An arginine on a loop of benzoate–CoA ligase, a bacterial enzyme, offers a binder both a positive charge and a long flank to pack against. Here it faces a 115-residue nanobody. All structures and binding effects described are computed, and none has been measured.

Target sequence: MTGDRAVRDADNYYWFQGRNDDIIISSGYTIGPFEVEDALTHHQAVKEVAVVASPDEIRGTVVKAFIVLKDGFTASNELVRELQTFTKDRTAPYKYPRRIEFVATLPKTDSGKIRRVELRNQEFERKNK

Starting nanobody: QVQLQESGGGLVQPGGSLRLSCAASGSSFSIDLWGWYRQPPGKQREWVATIPRKGGEEYADSVKGRFAISRDNAKNTVYLQMNDLKPEDTAVYYCNAEDYFYDSWGQGTQVTVSS

Predicted starting complex, target first:
């Protein structure tokens, strides 16, 4: 990774453009999904997480998390609130996932990377109907 | 669950000022995040300004420099000072309050900017 500062300057632009499809704008705030995912992975119940934009009639878009739970944890409204408050405490009051969906698995590439763009596209298709 | 009541709307000439207030009642939880939204005639509700408990108020580009959001935590009240009002600011203005658990909306107050 020679030229890391120059690559980081181009990567800052590249990261924003590479993350432009992933960037979440909610109530005027620009929210990177990685920061929210990183916060959520610190919770004891979370096995895997993917964070995407979800369409909202009032806010334009909101943060949504798709979460695979670790064994021994059960989906519930109380767990949703716990995950939301956990994220607020670790990030900011406007960065938490306003929507959480518990899923059995997340879509992945052959190399095991989560296919976040697929999740976001499915979410926009579902919500814009 | 909090109950929200906006006030301070009305008719004003272009260039004038109004101050909106929104008071929360019926909850023992402190408000983490206040917001103002507006719905212009024939349009969808749109975000105007947001203020968290600590730091960080943000504004829509269309109102920056003209509007100021503030909060009084002791009164559980948020304000929107609107200066240099323009006809395109005409809308029903709604306050939004989020405590630790819940997201609540007011009923709205009409602001009309007309010559």
């Amino acid at each position: 990774m020679t030229g890391d500062r120059a690559v980081r300057d181009a990567d800052n632009y590249y990261w924003f453009q590479g993350r432009n499809d992933d960037i979440i704008i909610s109530s005027g705030y620009t929210i990177g999904p990685f920061e929210v995912e990183d916060a959520l992975t610190h919770h004891q119940a979370v096995k895997e997480v993917a964070v995407v934009a979800s369409p909202d009639e009032i806010r334009g878009t909101v943060v949504k998390a798709f979460i695979v739970l670790k064994d021994g944890f059960t989906a519930s409204n109380e767990l949703v609130r716990e995950l939301q408050t956990f994220t607020k405490d670790r990030t900011a009051p406007y960065k938490y996932p306003r929507r959480i969906e518990f899923v059995a698995t997340l879509p992945k590439t052959d190399s095991g990377k989560i296919r976040r763009v697929e999740l976001r596209n499915q979410e926009f298709e579902r919500k814009n109907k | 669950q909090v109950q929200l009541q906006e006030s301070g709307g009305g008719l004003v000439q272009p260039g004038g000022s109004l101050r909106l207030s929104c008071a929360a009642s019926g909850s023992s939880f402190s408000i983490d995040l206040w917001g103002w939204y507006r719905q212009p005639p024939g349009k969808q509700r749109e975000w105007v300004a947001t203020i968290p408990r600590k730091g960080g108020e943000e504004y829509a580009d269309s109102v920056k420099g003209r509007f100021a959001i503030s909060r009084d935590n002791a009164k559980n009240t948020v304000y929107l000072q609107m200066n240099d009002l323009k006809p395109e600011d005409t809308a029903v203005y709604y306050c939004n309050a989020e405590d630790y658990f819940y997201d609540s909306w007011g009923q709205g107050t009409q602001v009309t900017v007309s010559s």

Numbering is sequential along each chain, not by an antibody scheme. That arginine, the target's R59, meets the binder's Y37, N96, E98 and D103. The binder's CDR2 lies against target Y29, on a strand, while CDR3 reaches a target helix bearing R81, T85 and K88. Every mutation is made in the binder and compared with the working design, the best so far.

### Candidate 1: T50V+Y100T

Consider T50V+Y100T. T50, in CDR2, rests against target Y29. Y100, in CDR3, packs against target T85 and hydrogen-bonds to K88, through the backbone, and to D89. Relative to the starting design, predicted affinity is lowered, and the pair is dropped.

V50 still meets Y29, but T100 keeps only T85. Threonine may be too small to engage the helix well, a loss apparently not offset by a new salt bridge from binder D32 to K88.

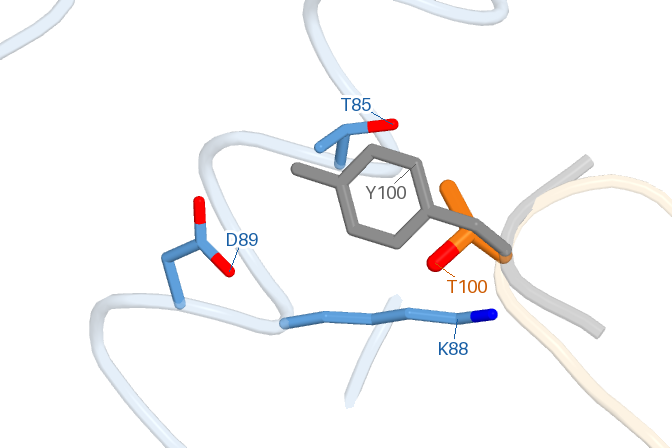
Y100T beside target T85, K88 and D89, with the old side chain gray, the new one orange and target residues blue. Dashes in these pictures mark polar contacts in a single prediction; some don't hold up in repeat predictions, and the text doesn't count them.

### Candidate 2: T50S+G56H

Both CDR2 residues altered in T50S+G56H touch target Y29, T50 by packing and G56 through a backbone hydrogen bond. Predicted target engagement is comparable to that of the starting design, which stays.

S50 and H56 preserve both contacts, plausibly because a backbone bond needs no particular side chain. Elsewhere, the D32–K88 salt bridge appears and binder Y100 loses its bond to D89.

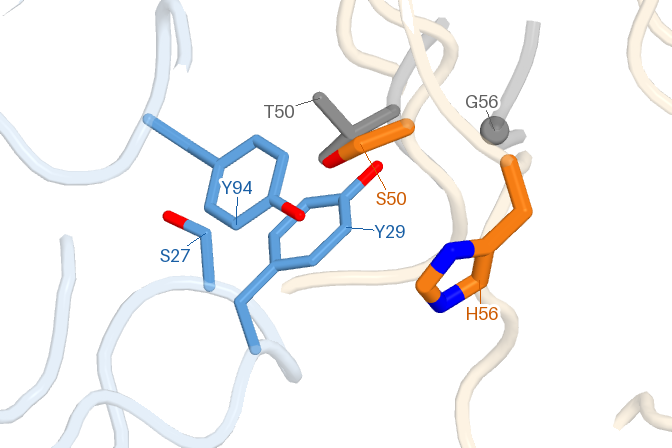
T50S+G56H with target S27, Y29 and Y94.

### Candidate 3: T50S+Y100I

T50S+Y100I replaces the threonine against target Y29 and the tyrosine against T85, K88 and D89. Introducing the pair raises predicted affinity, and this becomes the working design.

S50 stays on Y29, while I100 packs among target Q84, T85, K88 and Y96. Binder D32 packs and pairs with K88, although R53 now brings a like charge near that lysine. A branched hydrocarbon probably suits the lysine's stem and the tyrosine's ring. Since T50S made little difference alongside G56H, isoleucine is the likelier contributor, but it is not tested alone.

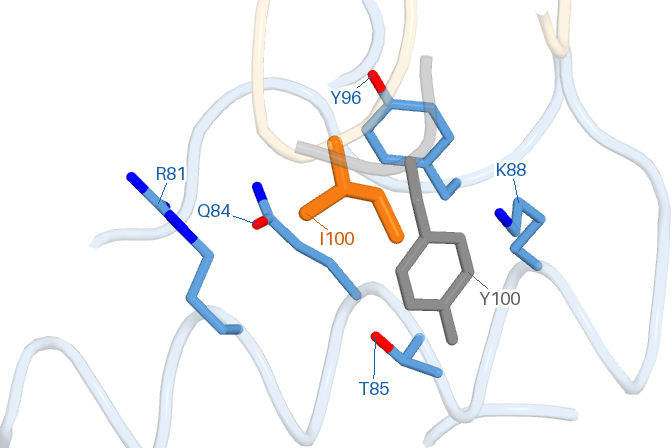
Y100I, with the old binder laid onto the new pose, among target R81, Q84, T85, K88 and Y96.

### Candidate 4: W34F

Consider W34F, at a CDR1 position with no lasting target contact. Predicted affinity is neither raised nor lowered, and W34 is retained.

F34 also stays clear of the target, which may explain the tolerance. Nearby, binder D32 trades packing on K88 for packing on P93.

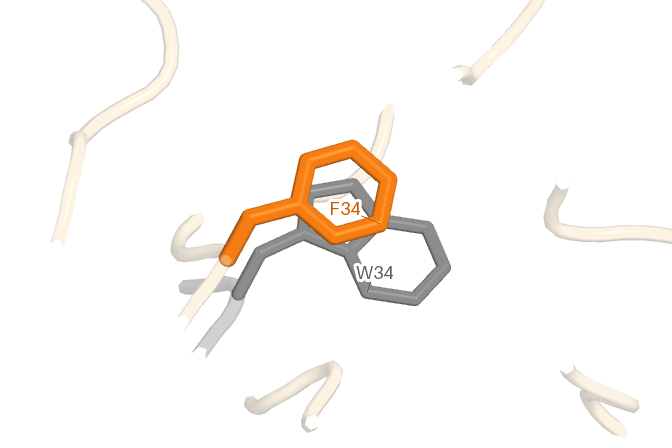
W34F, with no target residue close enough to draw.

### Candidate 5: G56S+D99H+F101P

G56S+D99H+F101P alters three contacts: the backbone bond from G56 to target Y29, a salt bridge that D99 now makes with K88, and the packing of F101 on R81. Modelled target engagement improves, and all three mutations are carried forward.

S56 keeps the backbone bond, H99 makes no steady contact, and P101 lies against R81 and Q84. Binder D32 and I100 gain target P93, and Y37 hydrogen-bonds to R59, while a few other contacts lapse. Proline may steady CDR3 in a favorable shape, though no single mutation can be credited.

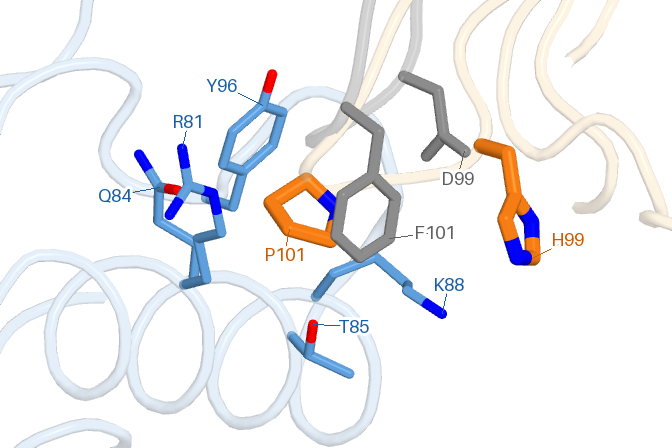
F101P and D99H near target R81, Q84, T85, K88 and Y96.

### Candidate 6: D32W+E58I+P101N

D32, in CDR1, pairs with target K88 and packs against it and P93. E58, in CDR2, lies on G28 and Y29, and P101 on R81 and Q84. Introducing D32W+E58I+P101N sharply lowers predicted affinity, and the candidate is set aside.

No reliable binding arrangement emerges, so new contacts cannot be read. The lost salt bridge, the added bulk or a looser CDR3 could each be responsible.

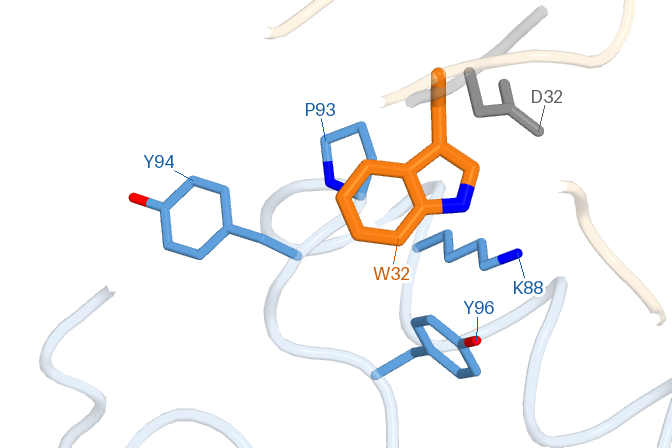
D32W with target K88, P93, Y94 and Y96.

### Candidate 7: S50T+K54L+D103H

Consider S50T+K54L+D103H. S50 meets target Y29, K54 in CDR2 has no steady partner, and D103 in CDR3 only grazes R59. Predicted affinity falls far below that of the working design.

The model cannot place this binder with confidence. Threonine was accommodated at position 50 originally, so suspicion falls more on the other two mutations, including the removal of an acid near R59.

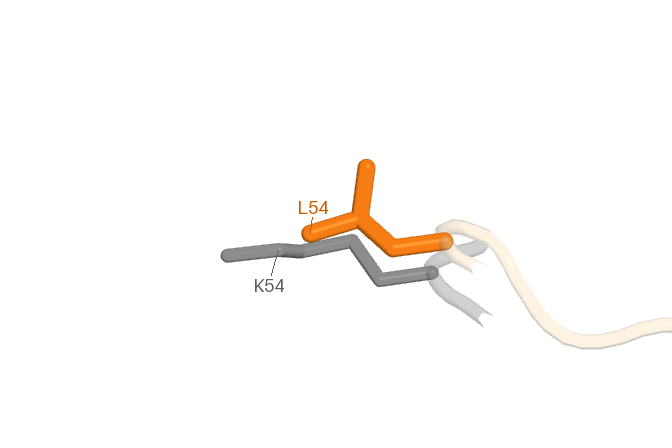
K54L, with the variant laid onto the earlier design's pose and no target residue close enough to draw.

### Candidate 8: D32N+S50G+P52A

D32N+S50G+P52A changes the acidic partner of target K88, the serine on Y29 and a CDR2 proline resting on Y94. Computed target engagement is greatly reduced, and none is kept.

Again the binding geometry is uncertain. Asparagine cannot form the salt bridge, and glycine and alanine may loosen CDR2, but these effects cannot be separated.

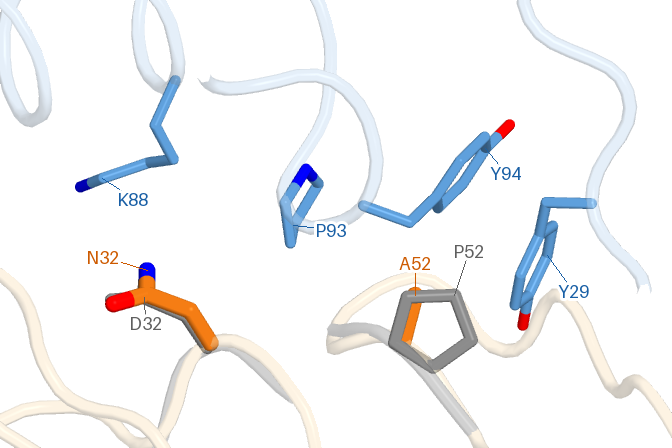
D32N and P52A, laid onto the earlier design's pose, near target Y29, K88, P93 and Y94.

### Candidate 9: Y102S

Y102, in CDR3, packs against target R81. Introducing Y102S lowers predicted affinity, so the tyrosine stays.

S102 has no steady target contact, and the binder also loses L33's packing on Y94 and Y37's bond to R59. An aromatic ring can lie along an arginine as serine cannot, and may thereby help seat the wider interface.

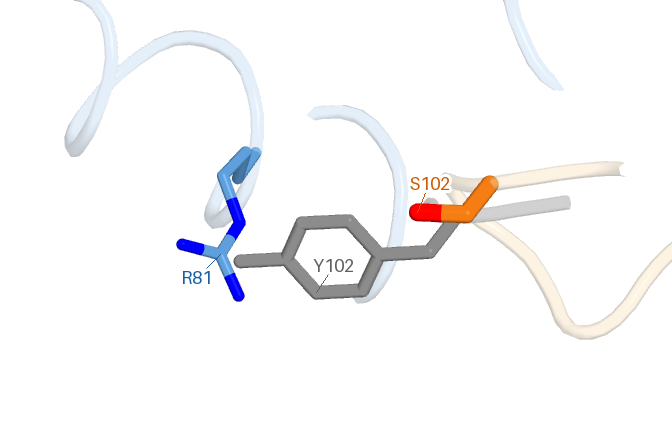
Y102S beside target R81.

### Candidate 10: E57N

Consider E57N, where the CDR2 glutamate just brushes target Y29. Predicted affinity is about the same, and the working design stands.

N57 is equally peripheral, suggesting that the charge here matters little.

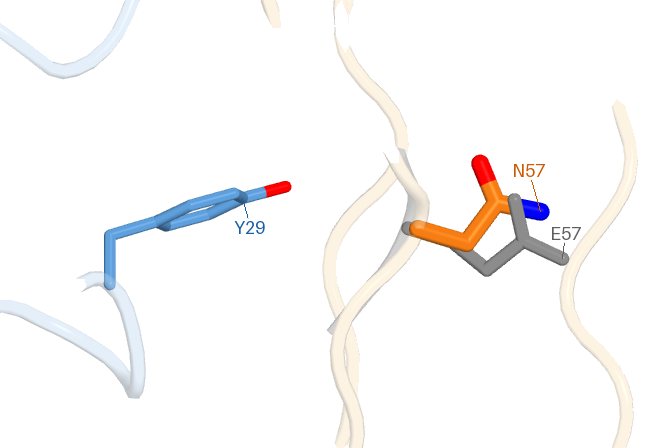
E57N beside target Y29.

### Candidate 11: S50V

S50V replaces the serine against target Y29. Modelled engagement is comparable to that of the working design, which keeps serine.

V50 touches both S27 and Y29, while binder L33 loses Y94. The position seems to accept small side chains, polar or not, which points toward Y100T as the liability in candidate 1.

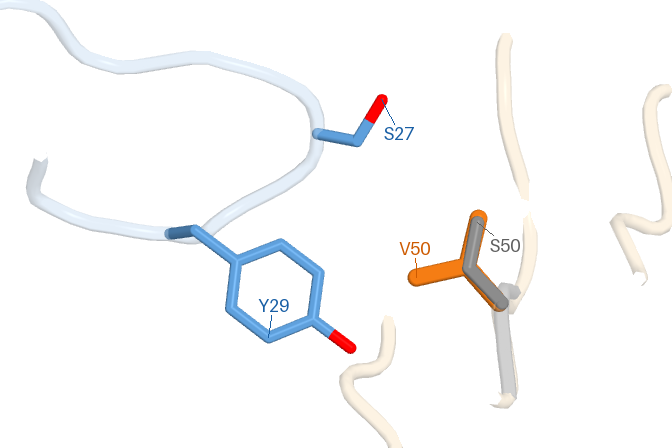
S50V with target S27 and Y29.

### Candidate 12: L33I+I100R

L33, in CDR1, rests on target Y94, and I100 sits among K88, P93 and Y96. Introducing L33I+I100R greatly lowers predicted affinity, and the pair is discarded.

No dependable model of the complex results. Arginine would put a long, positive side chain into a largely nonpolar niche beside K88, a plausible conflict, though altered branching at position 33 may contribute.

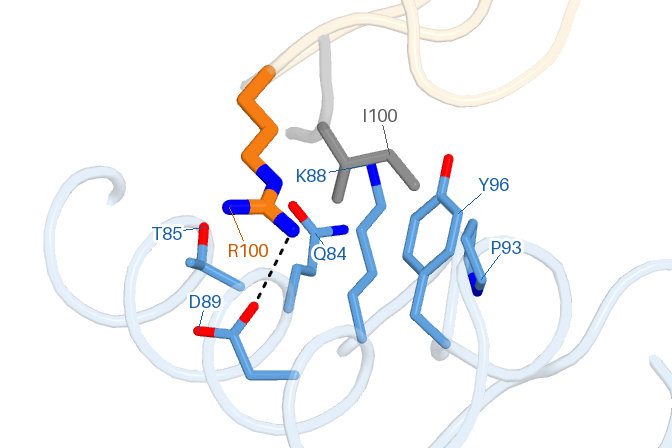
I100R among target Q84, T85, K88, D89, P93 and Y96.

### Candidate 13: D103E

Consider D103E. The aspartate, paired with target R59 at the start, makes only glancing contact with it in the working design. Predicted affinity is raised, and the mutation is adopted.

E103 forms a salt bridge with R59. With the charge unchanged and nothing else mutated, the likely explanation is reach: one extra methylene carries the carboxylate to the arginine.

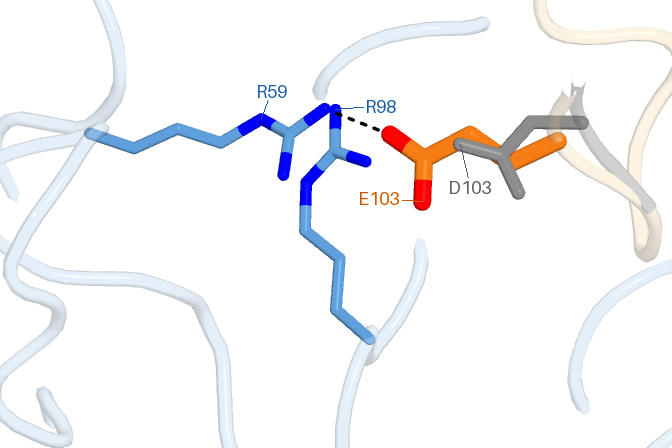
D103E with target R59 and R98.

### Candidate 14: R53M+I100W

R53M+I100W replaces the CDR2 arginine close to the like-charged target K88 and the isoleucine against K88, P93 and Y96. Predicted engagement is much reduced, and the working design is unchanged.

The binder takes a different pose. M53 has no steady contact, while W100 packs on target N77 and R81 and hydrogen-bonds to Q84. Tryptophan may be too large for isoleucine's niche, obscuring any benefit from removing the repulsion.

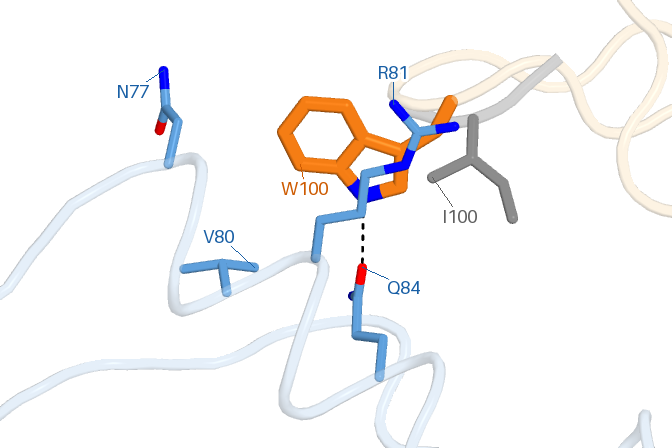
I100W, with the old binder laid onto the new pose, near target N77, V80, R81 and Q84.

### Candidate 15: E58Q+I100Y

E58 lies against target Y29, and I100 against K88, P93 and Y96. Introducing E58Q+I100Y steeply lowers predicted affinity, so neither is kept.

Q58 touches G28 and Y29, and Y100 meets Q84, K88 and Y96 but not P93. Despite new contacts from binder W47 and P52, D32's packing on K88, L33's on Y94 and Y37's bond to R59 all disappear. The ring, accommodated in the starting design, may shift the remodelled interface, although E58Q could share the blame.

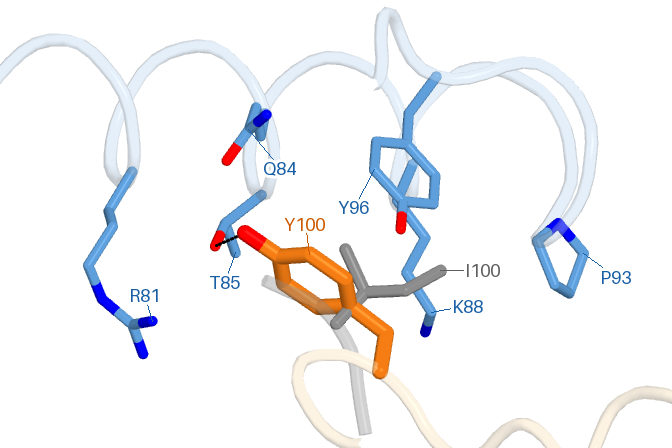
I100Y among target R81, Q84, T85, K88, P93 and Y96.

### What the target wants

The best design is candidate 13, carrying T50S+G56S+D99H+Y100I+F101P+D103E. Its interface is confidently modelled, and it is predicted to bind far better than the starting nanobody.

Final sequence: QVQLQESGGGLVQPGGSLRLSCAASGSSFSIDLWGWYRQPPGKQREWVASIPRKGSEEYADSVKGRFAISRDNAKNTVYLQMNDLKPEDTAVYYCNAEHIPYESWGQGTQVTVSS

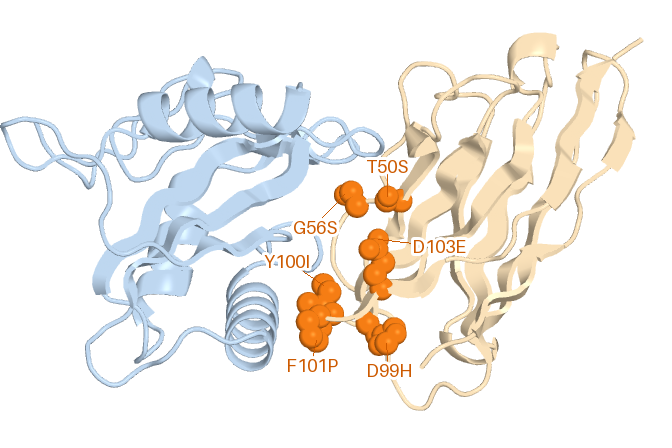
The whole final complex, with the target pale blue, the binder pale orange and side chains that differ from the start as orange spheres.

The predictions favor acids that reach the target's positive charges: binder E103 to R59, E98 to R59 and R98, and D32 to K88. Of these, only the E103 gain is isolated. They also favor a medium-sized, branched hydrophobe at binder position 100, against target K88, P93 and Y96, and an aromatic ring at 102, against R81. P101 fits beside that ring, though its own contribution is unresolved.

A small side chain at binder position 50 suffices against target Y29, while positions 56 and 57 appear tolerant. Binder L33 and P52 cover target Y94, and framework residues Y37, R45 and W47, never varied, cover the loops at S27, G28, I58 and R59.

The predictions argue against shrinking Y102 to serine. Less certainly, because the mutations came in combinations, they also argue against removing the acids at 32, 58 or 103 and against a small polar, positively charged or bulky aromatic residue at 100.